# Nanobody replacements at the surface of a hydrogenase maturation protease

The target is a hydrogenase maturation protease from the Parcubacteria group, possibly a single domain of it. The site spans a strand and a neighboring helix, with hydrophobic residues flanked by acidic ones. Every structure and outcome here is computed, and none rests on a binding measurement.

Target sequence: MDILVFGNTVYEPDSLPLKVLPDLRRQLPGNRFLTLDPNEEWDISGDLIVIDTVINLSEPTIFKSLNAFQTSPRCSTHDFDALAQLRLLDKLGRIGRVTVIGLPPQMSEAAASDFIATVLAEL

Starting nanobody: QVQLQESGGGLVQPGGSLRLSCAASGSGSRIYVMGWYRQAPGKQREQVATIPATGRIDYADSVKGRFTISRDNAKNTVYLQMNSLKPEDTAVYYCNAKSYRPGEPATSSWGQGTQVTVSS

Numbering is sequential along each chain, not by an antibody scheme. The nanobody's CDR1 and CDR2 loops meet the target helix around Asp114 to Glu122, while CDR3 follows target residues Pro60 to Lys64. Each design is built from and compared with the baseline, the best design so far. Replaced residues always belong to the binder, and the partners they contact to the target.

## Ile31Ser + Ala106Phe

Ile31 grazes Thr118, while Ala106 rests against Pro60 and shares a backbone hydrogen bond with it. The pair of replacements is strongly disfavored by the calculation. No reliable pose emerges, possibly because phenylalanine is too bulky for this close backbone approach.

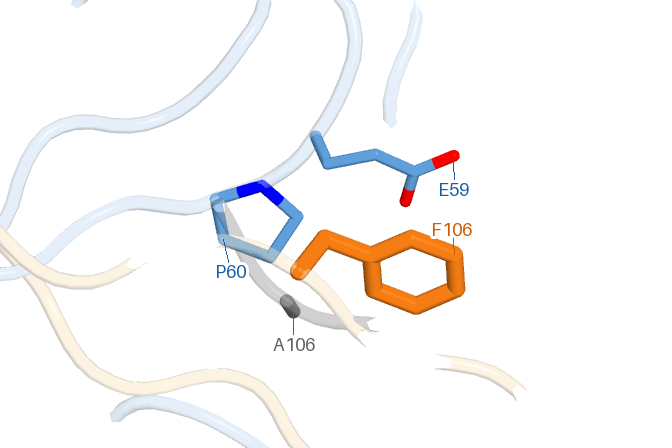
Ala106Phe is overlaid on the baseline pose, with the old side chain gray, the new one orange, and target Glu59 and Pro60 blue. The close-ups each come from a single predicted structure, whose polar contacts are dashed; a bond that most other predictions lack is treated as absent in the text.

## Gly55Ala + Tyr100Met + Ala106Ser

Gly55 lightly touches Gln27 and Asp114, Tyr100 lies against Ile62, Phe115 and Val119, and Ala106 meets Pro60. Predicted binding is much weaker, with no dependable pose. Flexible methionine may cover the hydrophobic patch less well than an aromatic ring.

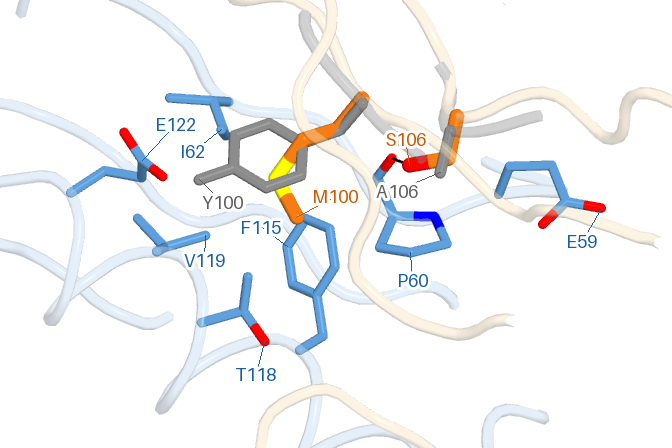
Tyr100Met and Ala106Ser are shown with target Pro60, Ile62, Phe115 and Val119.

## Tyr32Leu + Gly55Tyr + Glu104Thr

Tyr32 contacts Phe115 and Thr118, Gly55 borders Gln27 and Asp114, and Glu104 skims Pro60 to Ile62. Predicted affinity decreases sharply, and the binder's placement becomes uncertain. Losing the ring at 32 or crowding position 55 could be responsible.

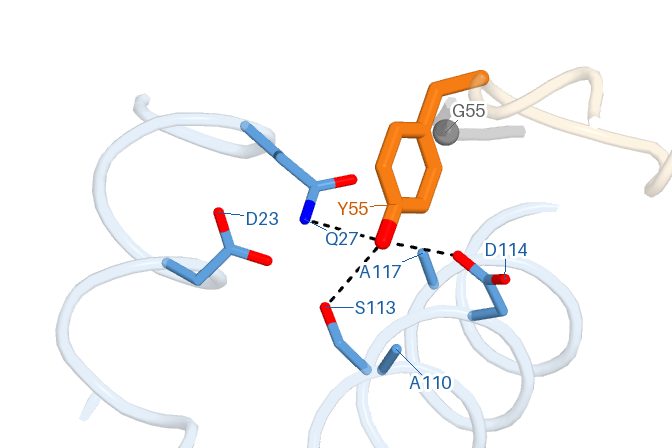
Gly55Tyr appears with target Gln27, Ser113, Asp114 and Ala117.

## Tyr100Asp + Pro105Ser + Ala106Gly

Tyr100 covers the hydrophobic patch, Pro105 brushes Glu59 to Thr61 and Arg74, and Ala106 pairs with Pro60. These replacements are predicted to destabilize the complex greatly. No pose is well defined, plausibly because aspartate is costly to bury and serine and glycine loosen the loop.

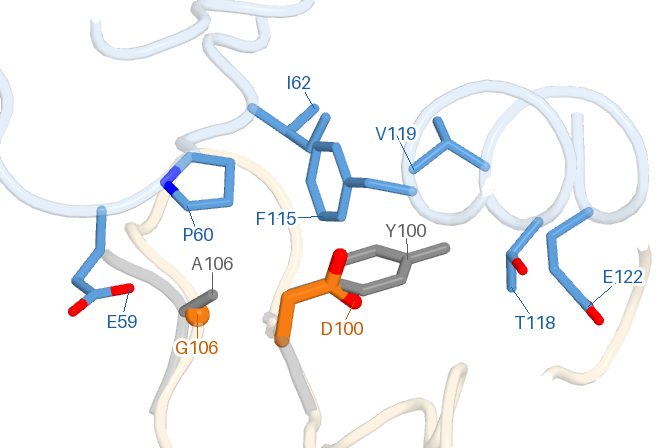
Tyr100Asp and Ala106Gly are overlaid on the baseline pose near target Pro60, Ile62 and Phe115.

## Arg30Ile + Tyr32Phe + Tyr100Glu

Arg30 forms a salt bridge with Glu122, and both tyrosines contact Phe115. The calculation strongly disfavors this design and yields no trustworthy pose. Removing a positive charge while adding a negative one probably suits this acidic site poorly.

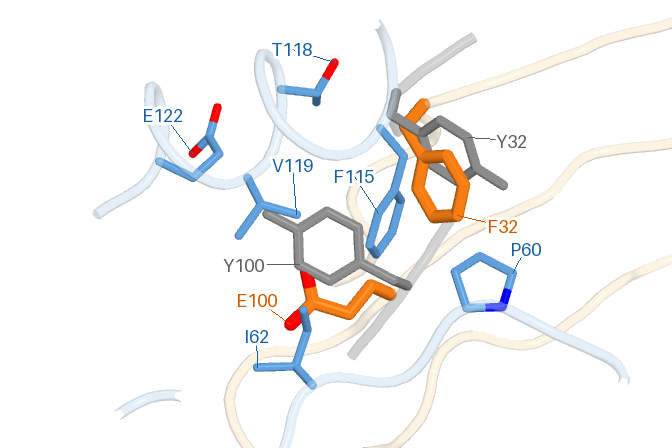
Tyr100Glu and Tyr32Phe are drawn with target Ile62, Phe115, Thr118 and Glu122.

## Ile31Val + Tyr32Pro + Pro102Val

Ile31 grazes Thr118, Tyr32 lies against Phe115 and Thr118, and Pro102 meets Ile62 and Lys64. Predicted binding is far weaker, and the pose is unresolved. Proline at 32 may distort CDR1 as well as removing its aromatic contact.

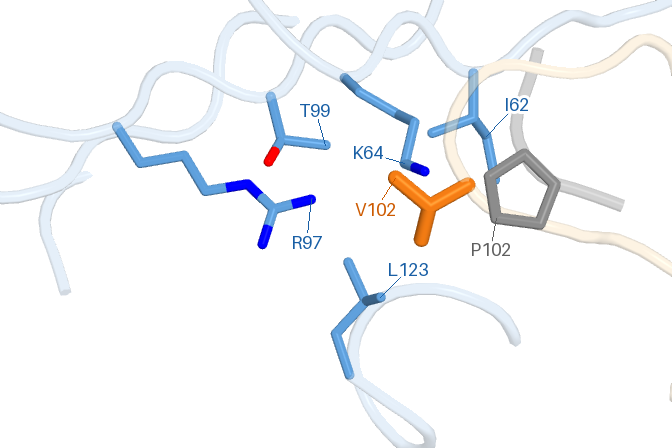
Pro102Val is shown beside target Ile62, Lys64 and Leu123.

## Val33Arg + Pro52Ala + Pro102Tyr

In the starting nanobody, Val33 just reaches Asp114, Pro52 rests against it, and Pro102 contacts Ile62 and Lys64. Predicted affinity increases, and this design becomes the baseline.

Tyr102 keeps both partners and adds Leu123, Ala52 retains Asp114, and Arg33 grazes Ala111. The binder's unchanged Arg56 gains a salt bridge with Asp114. Wider hydrophobic coverage and better charge pairing may both contribute, although their effects cannot be separated.

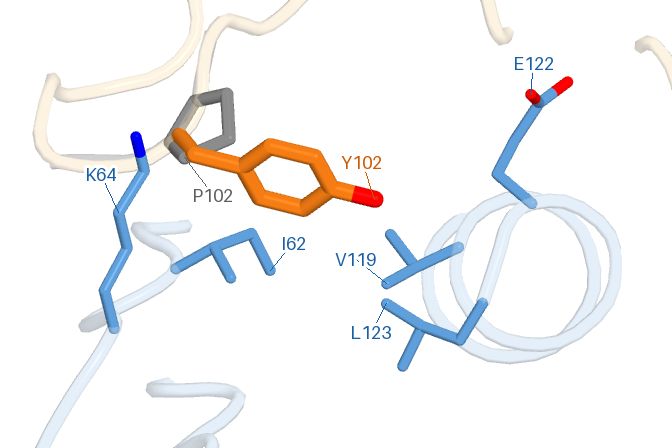
Pro102Tyr appears with target Ile62, Lys64 and Leu123.

## Thr54Pro + Tyr100Leu + Pro105Val

Thr54 hydrogen-bonds to Asp114 and contacts Ala117, Tyr100 covers the hydrophobic patch, and Pro105 skims Glu59 to Thr61. The combination is predicted to weaken binding greatly, leaving no reliable pose. Proline cannot supply threonine's hydrogen bond, and leucine, though hydrophobic, may lack the shape needed at 100.

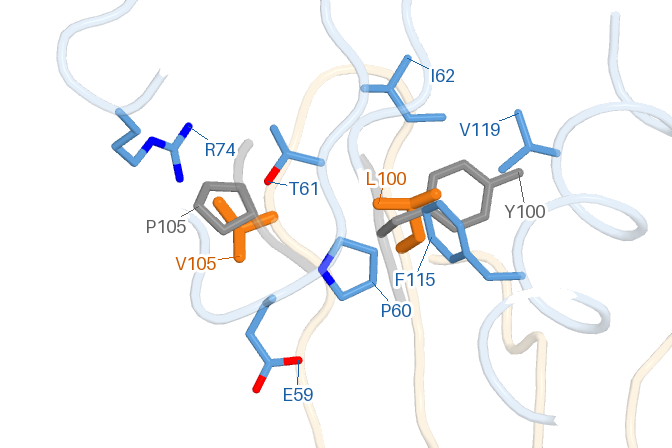
Tyr100Leu and Pro105Val are drawn with target Glu59, Pro60, Ile62 and Phe115.

## Arg33Pro + Thr54Asp + Pro105Asn

Arg33 lightly touches Ala111, Thr54 bonds to Asp114, and Pro105 borders Glu59 to Thr61. Predicted affinity decreases steeply, and no convincing arrangement is found. Asp54 may repel Asp114, while proline could disturb the backbone at 33.

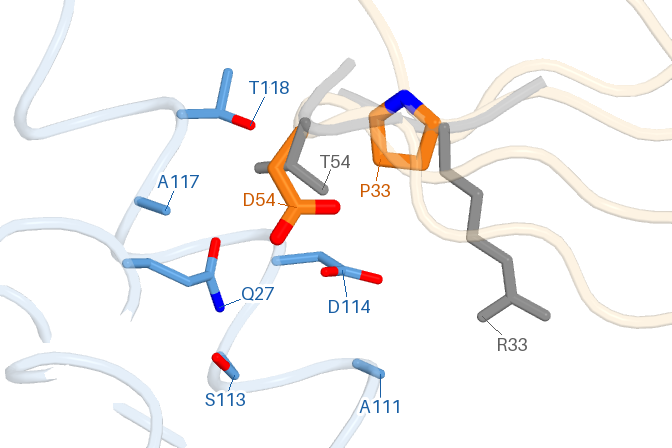
Thr54Asp and Arg33Pro are overlaid on the baseline pose near target Ala111, Asp114 and Ala117.

## Tyr32Gln + Ala53Ser

Tyr32 contacts Phe115, and both it and Ala53 rest against Thr118. Predicted binding is weaker.

Gln32 keeps tyrosine's partners and hydrogen-bonds to Asp114, but Ser53 only grazes Thr118 and Glu122. Elsewhere in the binder, Arg33 takes over the Asp114 salt bridge from Arg56 and Pro105 gains contact with Glu59, while Arg30 and Ala52 lose their packing against the helix. The new polar contacts apparently fail to offset a looser fit.

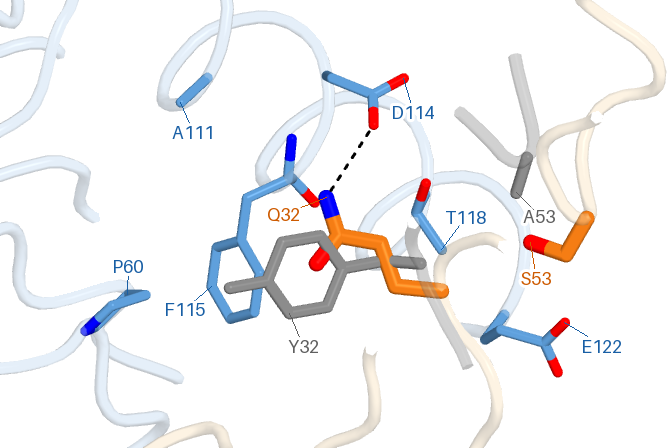
Tyr32Gln and Ala53Ser are shown with target Asp114, Phe115, Thr118 and Glu122.

## Tyr32Trp + Tyr102Phe

Tyr32 meets Phe115 and Thr118, while Tyr102 contacts Ile62, Lys64 and Leu123. The replacements are predicted to stabilize the complex, and both enter the baseline.

Trp32 adds Met107, Ala111 and Asp114 to tyrosine's partners, whereas Phe102 keeps the same contacts without a hydroxyl. The broader indole ring is a plausible source of the gain, though it is not tested alone.

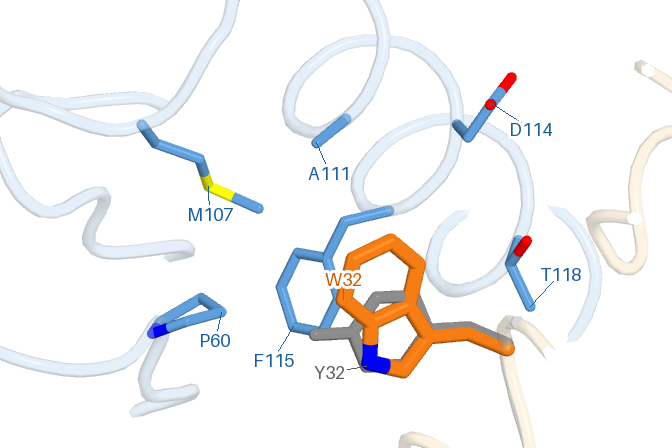
Tyr32Trp appears with target Met107, Ala111, Asp114, Phe115 and Thr118.

## Arg30Lys + Trp32Arg + Tyr100Arg

Arg30 pairs with Glu122, and Trp32 and Tyr100 cover the surface around Phe115. This design is heavily disfavored by the calculation and has no dependable pose. Despite the nearby acids, positive charge seems a poor substitute for aromatic packing at the hydrophobic center.

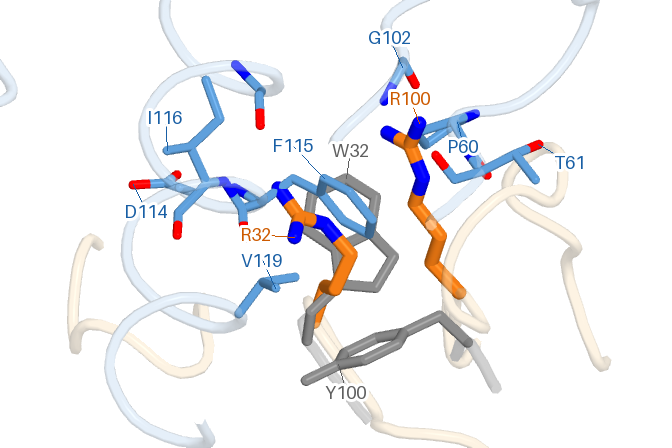
Tyr100Arg and Trp32Arg are overlaid on the baseline pose near target Asp114, Phe115 and Val119.

## Arg33Lys + Phe102Tyr + Ala106Met

Arg33 grazes Ala111, Phe102 contacts Ile62, Lys64 and Leu123, and Ala106 bonds to Pro60. Predicted affinity decreases.

Lys33 makes no consistent contact, Tyr102 keeps the same partners, and Met106 preserves the backbone bond while reaching Glu59. These contacts do not readily explain the decline.

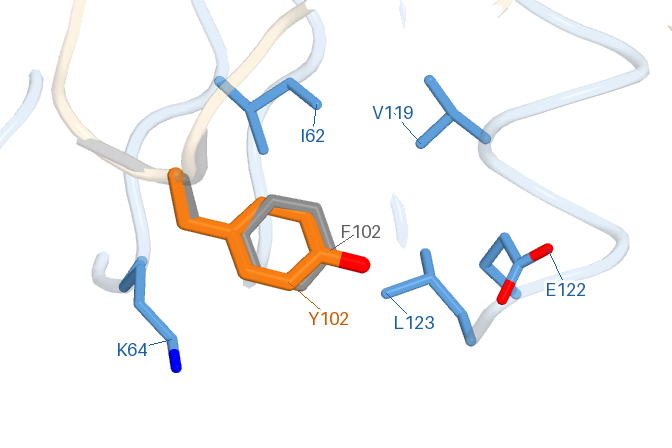
Phe102Tyr is drawn beside target Ile62, Lys64 and Leu123.

## Ala53Gly + Phe102Met + Gly103Glu

Ala53 rests against Thr118, Phe102 spans Ile62, Lys64 and Leu123, and Gly103 shares a backbone hydrogen bond with Ile62. Predicted binding is stronger, and all three replacements are carried forward.

Glu103 keeps that bond, lies against Phe63 and Lys64, and hydrogen-bonds to the Lys64 backbone. Met102 gives up Leu123, and Gly53 only brushes Thr118. Binder Arg33 now packs against Ala111 and forms a salt bridge with Asp114, while binder Thr54 leaves Asp114 and settles against Ala117. The added strand contacts and charge pairing probably outweigh the losses.

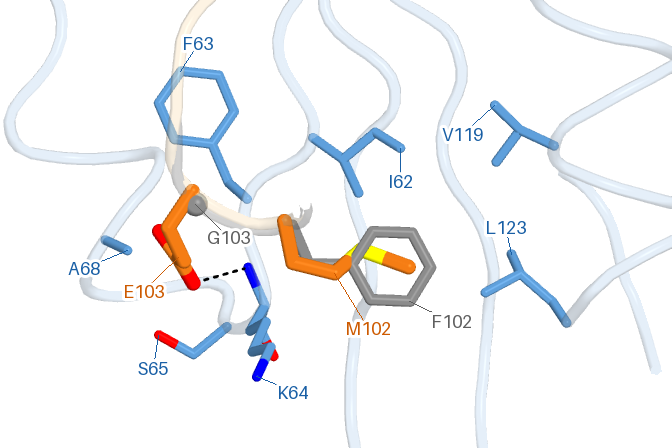
Gly103Glu and Phe102Met are shown with target Ile62, Phe63, Lys64 and Leu123.

## Ile31Val + Thr54Asp + Pro105Val

Ile31 grazes Thr118, Thr54 contacts Ala117, and Pro105 skims Glu59 to Thr61. The design is predicted to weaken binding greatly.

Val31 still grazes Thr118, Val105 meets Glu59, and binder Arg56 gains a salt bridge with target Asp23. Asp54, however, sits close to Asp114, suggesting a repulsion that would also fit the earlier design containing Thr54Asp.

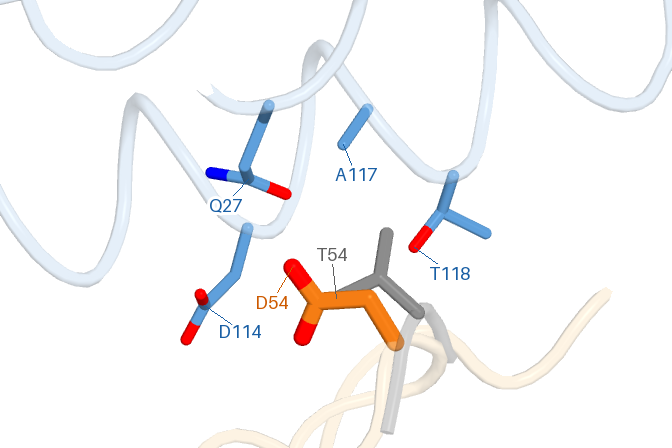
Thr54Asp appears with target Gln27, Asp114, Ala117 and Thr118.

## Tyr32Trp + Val33Arg + Pro52Ala + Ala53Gly + Pro102Met + Gly103Glu

The best design overall carries these accumulated replacements. Its predicted binding is far stronger than that of the starting nanobody, and its interface is modelled with confidence.

Final nanobody: QVQLQESGGGLVQPGGSLRLSCAASGSGSRIWRMGWYRQAPGKQREQVATIAGTGRIDYADSVKGRFTISRDNAKNTVYLQMNSLKPEDTAVYYCNAKSYRMEEPATSSWGQGTQVTVSS

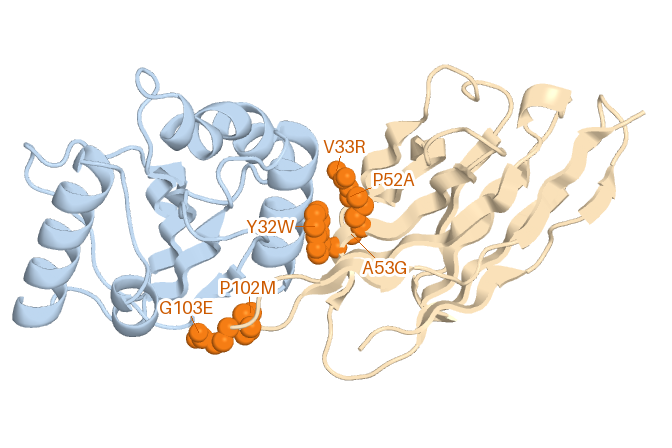
The final complex shows the target in pale blue and the binder in pale orange, with side chains that differ from the start as orange spheres.

The predictions favor aromatic binder residues at the center of the site: tryptophan at 32 across the helix, and tyrosine at 100 against target Ile62, Phe115 and Val119. Around them, they favor arginines at 30, 33 and 56 to pair with target Glu122 and Asp114, and small, uncharged residues at 52 to 54. Along the strand, the preferred combination has hydrophobic methionine at 102, glutamate at 103 and alanine at 106, the latter two making backbone hydrogen bonds to target Ile62 and Pro60.

Because replacements always come in groups, individual preferences remain inferences. With that limit, the predictions argue against replacing binder Tyr100, removing the aromatic ring at 32, introducing proline at 32, 33 or 54, and placing an acid at 54 beside target Asp114.